# Mutating a minibinder against a NusG-like protein

The target was the NusG-like N-terminal domain-containing protein from *Magnetospirillum fulvum*.

Target sequence: MQKWYVVRAKPRSENLAATHLARQGFRVFLPQYTTTVKHARRSTHVHRPLFPGYLFVGFDRETARWRSILGTIGVLDLIRNGDHPVSVPENVVEGLIAEGGENGLIQRAEDVLRPGSTVRITEGPFALFVGRLLSLNDKERTTVLLSVMNREIEVLLPRESIEATP

Starting binder sequence: EDKILKELIKIYKEEKKKIKKDVKDEEDAEELLQMLKRFFVLALPIYFAAKKNGGDEEEANAALIFFKDAVKALREERKAR

Computed backbone of the complex, before any changes:
Amino acid sequence: MQKWYVVRAKPRSENLAATHLARQGFRVFLPQYTTTVKHARRSTHVHRPLFPGYLFVGFDRETARWRSILGTIGVLDLIRNGDHPVSVPENVVEGLIAEGGENGLIQRAEDVLRPGSTVRITEGPFALFVGRLLSLNDKERTTVLLSVMNREIEVLLPRESIEATP
Amino acid sequence: EDKILKELIKIYKEEKKKIKKDVKDEEDAEELLQMLKRFFVLALPIYFAAKKNGGDEEEANAALIFFKDAVKALREERKAR
Repeated sequence: MQKWYVVRAKPRSENLAATHLARQGFRVFLPQYTTTVKHARRSTHVHRPLFPGYLFVGFDRETARWRSILGTIGVLDLIRNGDHPVSVPENVVEGLIAEGGENGLIQRAEDVLRPGSTVRITEGPFALFVGRLLSLNDKERTTVLLSVMNREIEVLLPRESIEATP
Repeated sequence: EDKILKELIKIYKEEKKKIKKDVKDEEDAEELLQMLKRFFVLALPIYFAAKKNGGDEEEANAALIFFKDAVKALREERKAR
């Protein structure tokens, strides 16, 4: 049965690793997000890995030659507990795929945001989480209340990093 | 009380404190803190899924293994800067 596993790639070589893993026949998913980079007083939009240095690889541990992953260009390690690769729940990875499509690009929704609305975080450290919008501090920042394991955490997030949920 | 979740939160809090203390450049510190947060946020779904699927401690421990490895990688990244 195929599961999703975590591969550690050489920094800034995530795409290279993804390409070579895919050529070997593995399912590969490299989630990314769009962010703004300032350089010499200029702002540009770039794509960054959602998890720098990491990507997801799908295979059946019982039938696949998964040890070849360790010798793949751009790959540093397959995250393991001993000889046991560490799997990620299918719904987590499939949820990210549904969010970003086949390209893995997580996009910001341009929905109307109101205090008390349920919102999904689309980028930054709390991507994947659903929370409740507490306030629109200004056009650039919002306060979101996250519920994590029966704990509520207030976080200040850029407005472009949240979207209303259907 | 869940020991794995407590350890995840403990490691997150300890590394956050170390980054704020040891990293002098505020821009570098903020970048490292964002990376730490992303890895913590990924570790939580791994943990939750394992507990929901019958509470297999080995599967729940996968979240801890992943997060510890990510923290180690962040420490190496910090030293390279």

Every structure here was predicted, and every effect on binding came from a computed assessment of the interface, not a measurement.

## Design 1: p.Tyr12Ala

The mutation p.Tyr12Ala removed an aromatic ring from binder helix 1, where Tyr12 had no consistent contact with the target.

The design scored about level with the starting binder, which remained the reference for comparison. Ala12 found no partner either, although the binder shifted and its Phe48 lost contact with target Met149. The ring probably contributed little to the interface.

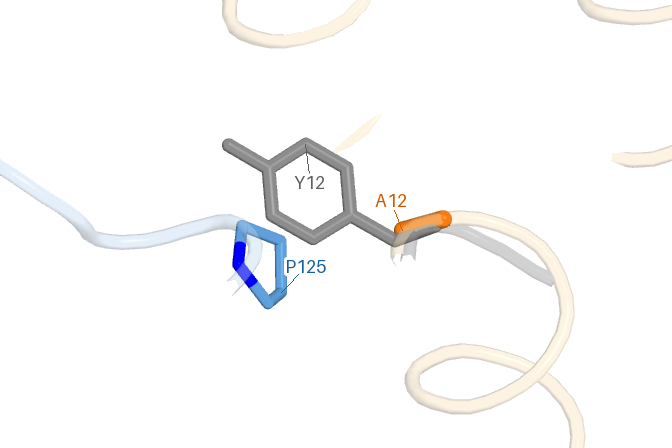
Close-up of p.Tyr12Ala with the old binder overlaid on the new pose, showing the old side chain in gray, the new in orange and target Pro125 in blue. Each close-up shows one of several predicted models, with close polar atoms joined by dashes; the discussion ignores those that don't recur across predictions.

## Design 2: p.Phe39Leu/p.Val41Trp/p.Ala49Ile

Three positions in binder helix 2 changed together. Phe39 had rested against target Phe51, Pro52 and Tyr54, Val41 against target Pro125 and Phe126, and Ala49 against target Pro89.

This combination scored below the reference and was dropped. The binder could no longer be placed reliably, leaving its new contacts unknown. Leucine may have been a poor substitute for a flat ring among aromatic neighbors, or the bulkier tryptophan and isoleucine may have crowded their sites. These effects could not be separated.

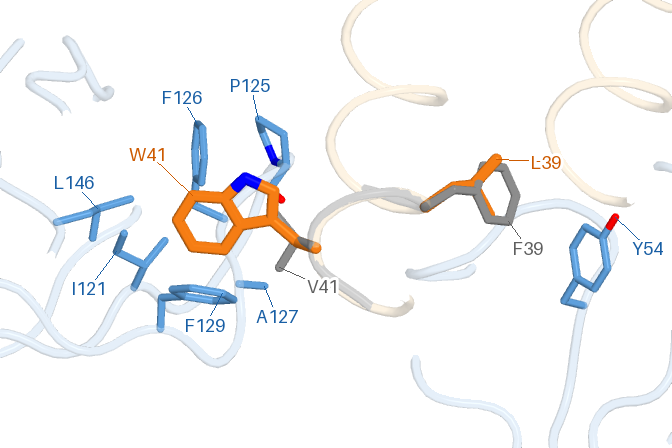
The mutations p.Val41Trp/p.Phe39Leu, overlaid on the earlier pose, with target Tyr54, Pro125 and Phe126.

## Design 3: p.Glu31Gln/p.Gln34Trp/p.Leu42Tyr

These mutations also lay in binder helix 2. Glu31 had grazed target Arg48, Gln34 had no regular partner, and Leu42 had nestled against target Phe51 and Phe56.

Scoring far below the reference, the design was discarded. Its predicted placement was too uncertain to interpret. Tyrosine at position 42 is a plausible suspect, since burying a larger side chain with an unpaired hydroxyl is costly, but the other mutations may have contributed.

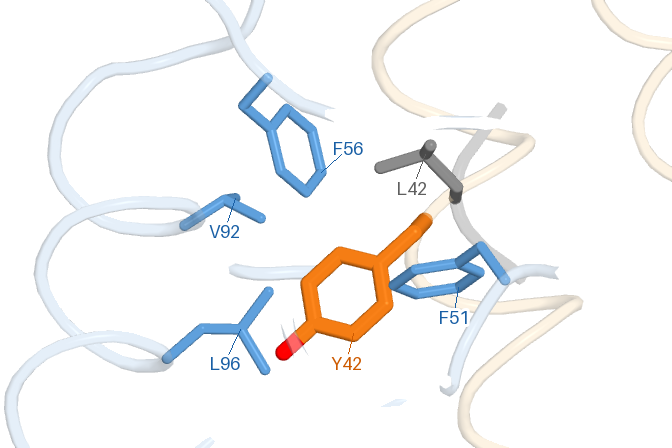
The p.Leu42Tyr site with target Phe51, Phe56, Val92 and Leu96.

## Design 4: p.Val41Met

In binder helix 2, p.Val41Met replaced the short, branched valine that had touched target Pro125 and Phe126.

The design scored above the reference and took its place. The binder moved, Met41 lay against target Arg120, and binder Arg38 gained a hydrogen bond to the backbone of target Leu50. Flexible methionine may have allowed a better seating that the rigid tryptophan of design 2 did not, though that tryptophan came with other mutations.

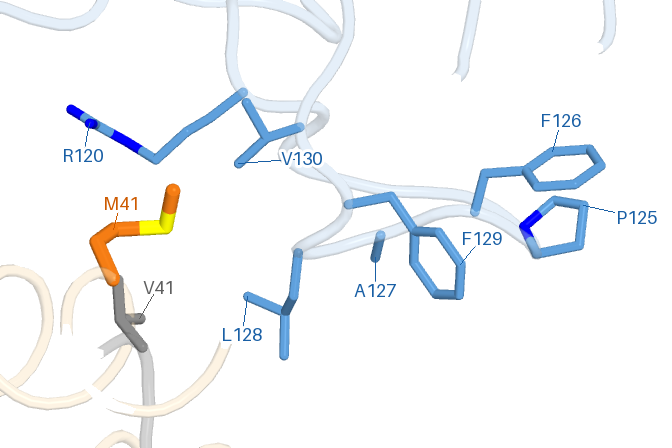
The p.Val41Met site with target Arg120, Pro125 and Phe126.

## Design 5: p.Asp69Val

Asp69, in binder helix 3, formed a salt bridge with target Arg8 in the reference. The mutation p.Asp69Val exchanged its carboxylate for a nonpolar side chain.

The result scored far below the reference, so Asp69 stayed. No dependable binding arrangement emerged. Valine can neither balance arginine's charge nor accept side-chain hydrogen bonds, so the mutation probably removed a polar anchor.

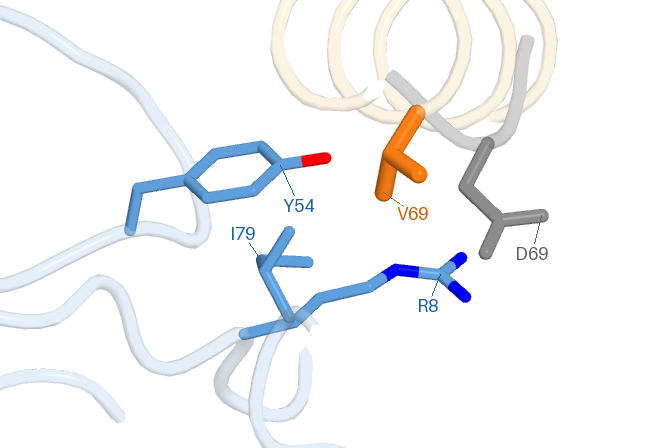
View of p.Asp69Val with target Arg8, Tyr54 and Ile79.

## Design 6: p.Lys51Val

With p.Lys51Val, binder helix 2 lost a lysine that had no lasting contact with the target.

The design scored roughly even with the reference and was not kept. In a shifted pose, Val51 met target Met149 and binder Phe48 met target Val148. These added hydrophobic contacts brought no clear predicted benefit.

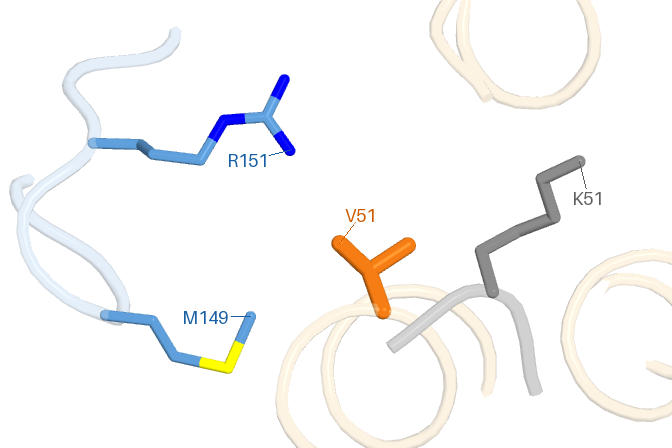
View of p.Lys51Val with target Met149 and Arg151.

## Design 7: p.Ala73Asn

The mutation p.Ala73Asn added an amide to binder helix 3, where alanine had not consistently reached the target.

It scored above the reference, and Asn73 was carried forward alongside Met41. Asn73 only brushed target Arg8 and Tyr54, but the binder shifted and its Ala70 backbone gained a hydrogen bond to target Tyr54. The benefit may therefore have been indirect, through better positioning of the helix.

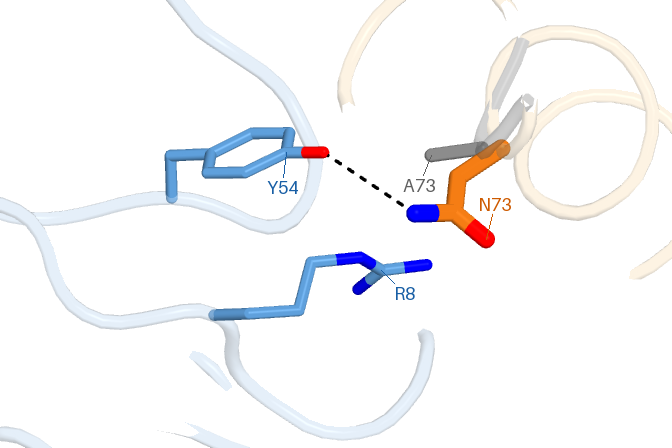
The p.Ala73Asn site with target Arg8 and Tyr54, the old binder overlaid on the new pose.

## Design 8: p.Phe40Tyr

Phe40 in binder helix 2 lacked a regular target partner, and p.Phe40Tyr added a hydroxyl to its ring.

The design scored about the same as the reference, which was retained. The pose changed, but Tyr40 merely skimmed target Thr122, apparently too lightly to matter.

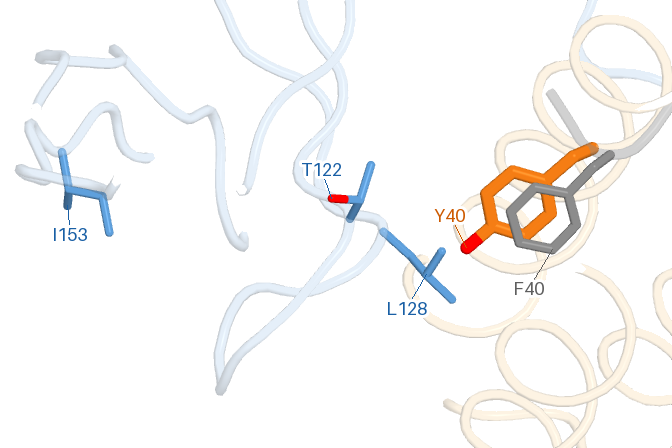
Close-up of p.Phe40Tyr with target Thr122, Leu128 and Ile153.

## Design 9: p.Asp2Leu/p.Lys16Tyr/p.Asp69Tyr

Three charged binder residues were replaced. Asp2 and Lys16 in helix 1 had no persistent target contacts, whereas Asp69 in helix 3 hydrogen-bonded to target Tyr54.

The combination scored far below the reference and was set aside. Its position on the target was uncertain. Losing Asp69 was the likeliest cause, given design 5: neither valine nor tyrosine offers a compact, negatively charged group. Effects from helix 1 could not be excluded.

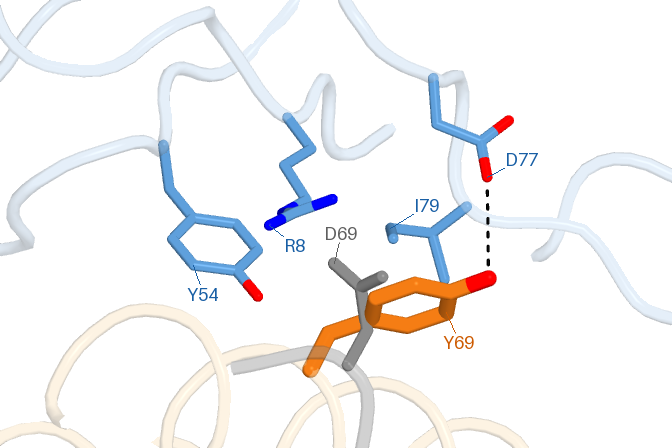
Close-up of p.Asp69Tyr with target Arg8, Tyr54, Asp77 and Ile79.

## Design 10: p.Lys16His/p.Met35Val/p.Ile46Tyr

Before these mutations, binder Lys16 in helix 1 had no stable partner. In helix 2, Met35 touched target Pro52 and Ile46 touched target Val88.

This design scored below the reference and went no further. The binder repositioned, with His16 against target Leu128, Val35 still against target Pro52, and Tyr46 spanning target Val86, Val88 and Pro89. The wider contacts did not explain the decline. Tyrosine's bulk or valine's weak preference for helices might have contributed.

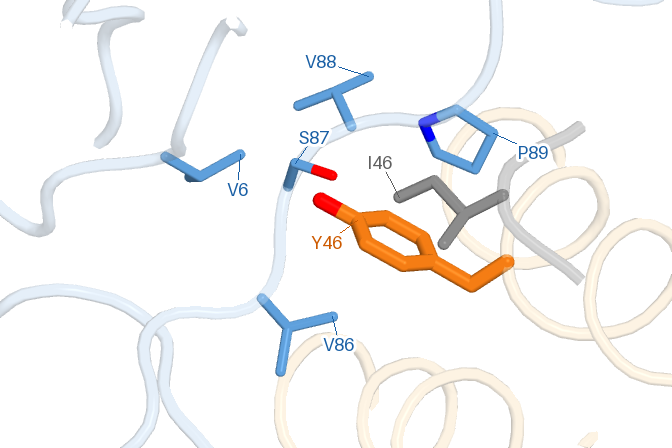
The p.Ile46Tyr site with target Val86, Val88 and Pro89.

## Design 11: p.Arg38Asn

The mutation p.Arg38Asn shortened a side chain in binder helix 2 that had lain along target Leu50 and Phe51 and hydrogen-bonded to the Leu50 backbone.

The design scored below the reference, so Arg38 was retained. Asn38 kept only the contact with target Phe51, while binder Phe48 reached target Val148 in the altered pose. Asparagine was probably too short to preserve the backbone bond, and in this setting nothing appeared to make up the loss.

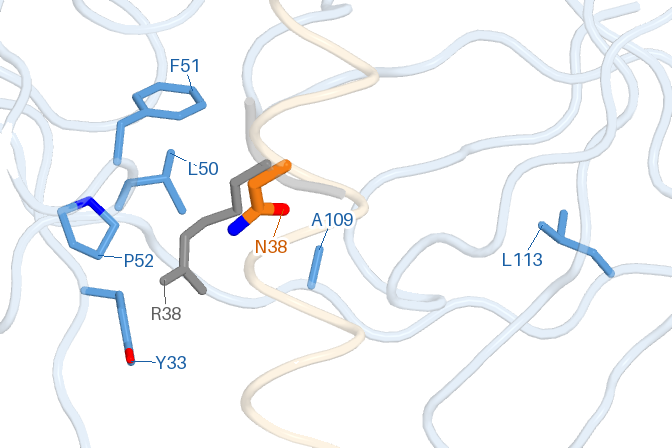
View of p.Arg38Asn with target Tyr33, Leu50, Phe51 and Pro52.

## Design 12: p.Lys13Asn

In binder helix 1, p.Lys13Asn removed the charge of a lysine without a consistent target contact.

It scored on a par with the reference and was not adopted. Although the binder shifted, Asn13 also stayed unengaged, suggesting that this position contributed little to the interface.

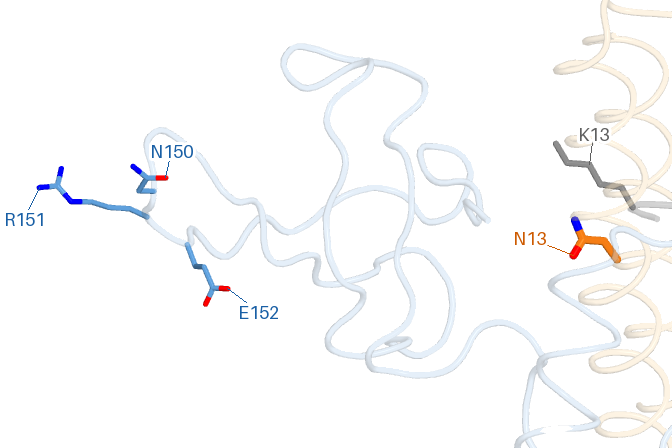
View of p.Lys13Asn with target Asn150, Arg151 and Glu152.

## Design 13: p.Lys13Tyr

The mutation p.Lys13Tyr put an aromatic ring in place of the same unengaged binder lysine.

The design scored close to the reference, which stayed unchanged. Tyr13 found no lasting partner, though a shift brought binder Ala80 against target Arg12. Position 13 seemed to tolerate quite different side chains.

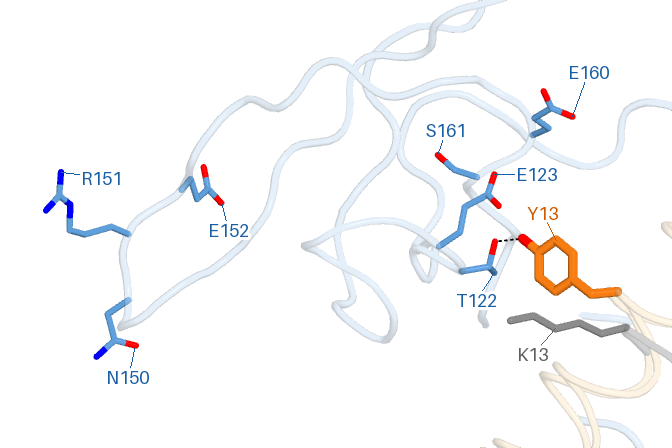
The p.Lys13Tyr site with target Thr122, Glu123, Asn150, Arg151 and Glu152.

## Design 14: p.Phe40Tyr/p.Pro45Lys/p.Ile65Leu

These mutations spanned two binder helices. In helix 2, Phe40 had no regular partner and Pro45 touched target Val92. In helix 3, Ile65 grazed target Arg80 and Asn81.

The design scored far above the reference and replaced it. Tyr40 remained unengaged, Lys45 kept the contact with target Val92, and Leu65 settled against target Asn81 and Val86. In the new pose, binder Glu58 gained a salt bridge with target Arg61 and contact with target Val86, while binder Glu59 hydrogen-bonded to target Ser87. A potentially repulsive approach between binder Arg81 and target Arg48 disappeared.

Proline disrupts helical hydrogen bonding, so replacing it may have let helix 2 seat differently, and leucine may have fitted better than isoleucine. Neither was tested alone, and p.Phe40Tyr alone had changed little, so the credit belonged to the combination.

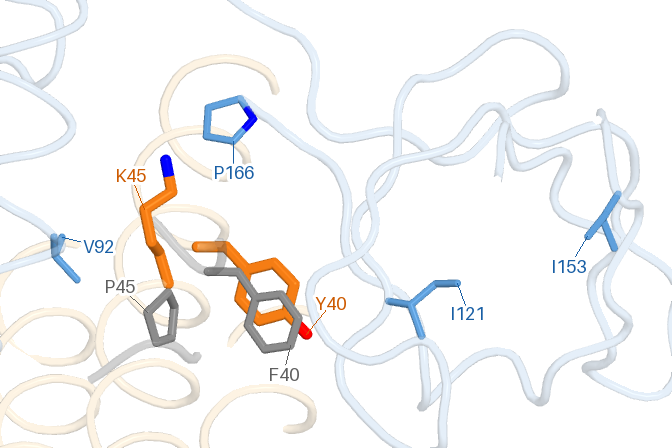
The mutations p.Pro45Lys/p.Phe40Tyr with target Val92, Ile121, Ile153 and Pro166.

## Design 15: p.Arg38Asn

The mutation p.Arg38Asn recurred in the new reference. Binder Arg38 still touched target Leu50 and Phe51 and bonded to the Leu50 backbone, but now also sat near positively charged target Arg108.

The design scored about level with the reference and was not carried forward. Asn38 touched only target Phe51, and binder Tyr40 gained a hydrogen bond to the backbone of target Thr122. That bond, or relief of charge repulsion, may have offset the loss seen in design 11. The same mutation's effect depended on its background.

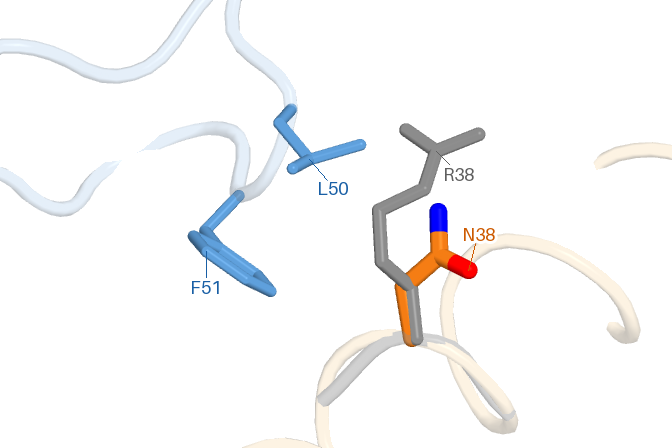
The p.Arg38Asn site with target Leu50 and Phe51, the old binder overlaid on the new pose.

## The final binder: p.Phe40Tyr/p.Val41Met/p.Pro45Lys/p.Ile65Leu/p.Ala73Asn

Design 14 was the best overall, scoring far above the starting binder with a confidently predicted interface.

Final binder sequence: EDKILKELIKIYKEEKKKIKKDVKDEEDAEELLQMLKRFYMLALKIYFAAKKNGGDEEEANAALLFFKDAVKNLREERKAR

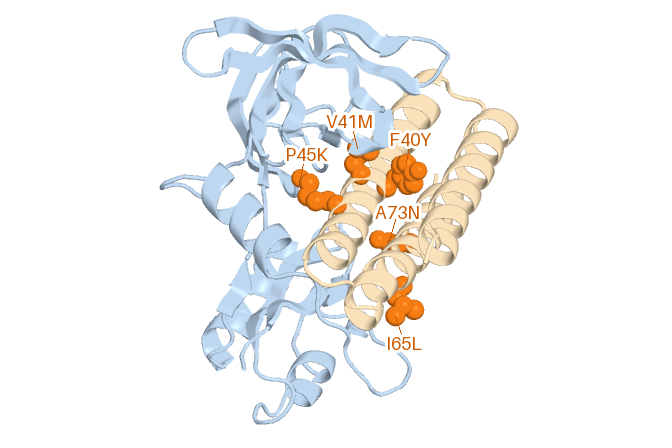
The final complex, with the target pale blue, the binder pale orange and side chains that differ from the start as orange spheres.

## What this target wants from a binder

In binder helix 2, the predictions favored a largely hydrophobic face: aromatic Phe39 and aliphatic Leu42 against target Phe51, Ile46 against target Val88, and small Ala49 against target Pro89. Flexible methionine was preferred to valine at 41. Long Arg38 reached the target Leu50 backbone, though it became replaceable in the final background.

In binder helix 3, the clearest preference was for Asp69, whose carboxylate paired with target Arg8 and Tyr54. Binder Phe66 and Ala70 also met that tyrosine, and asparagine at 73 was favored nearby. Lys45 and Leu65, introduced together with Tyr40, accompanied a favored pose in which binder Glu58 and Glu59 reached target Arg61 and Ser87, respectively.

The predictions disfavored losing the carboxylate at 69, as well as combinations that put bulky aromatics at binder positions 41, 42 or 46. Single changes at 12, 13, 40 and 51 made little difference, and extra contacts alone did not ensure better predicted binding.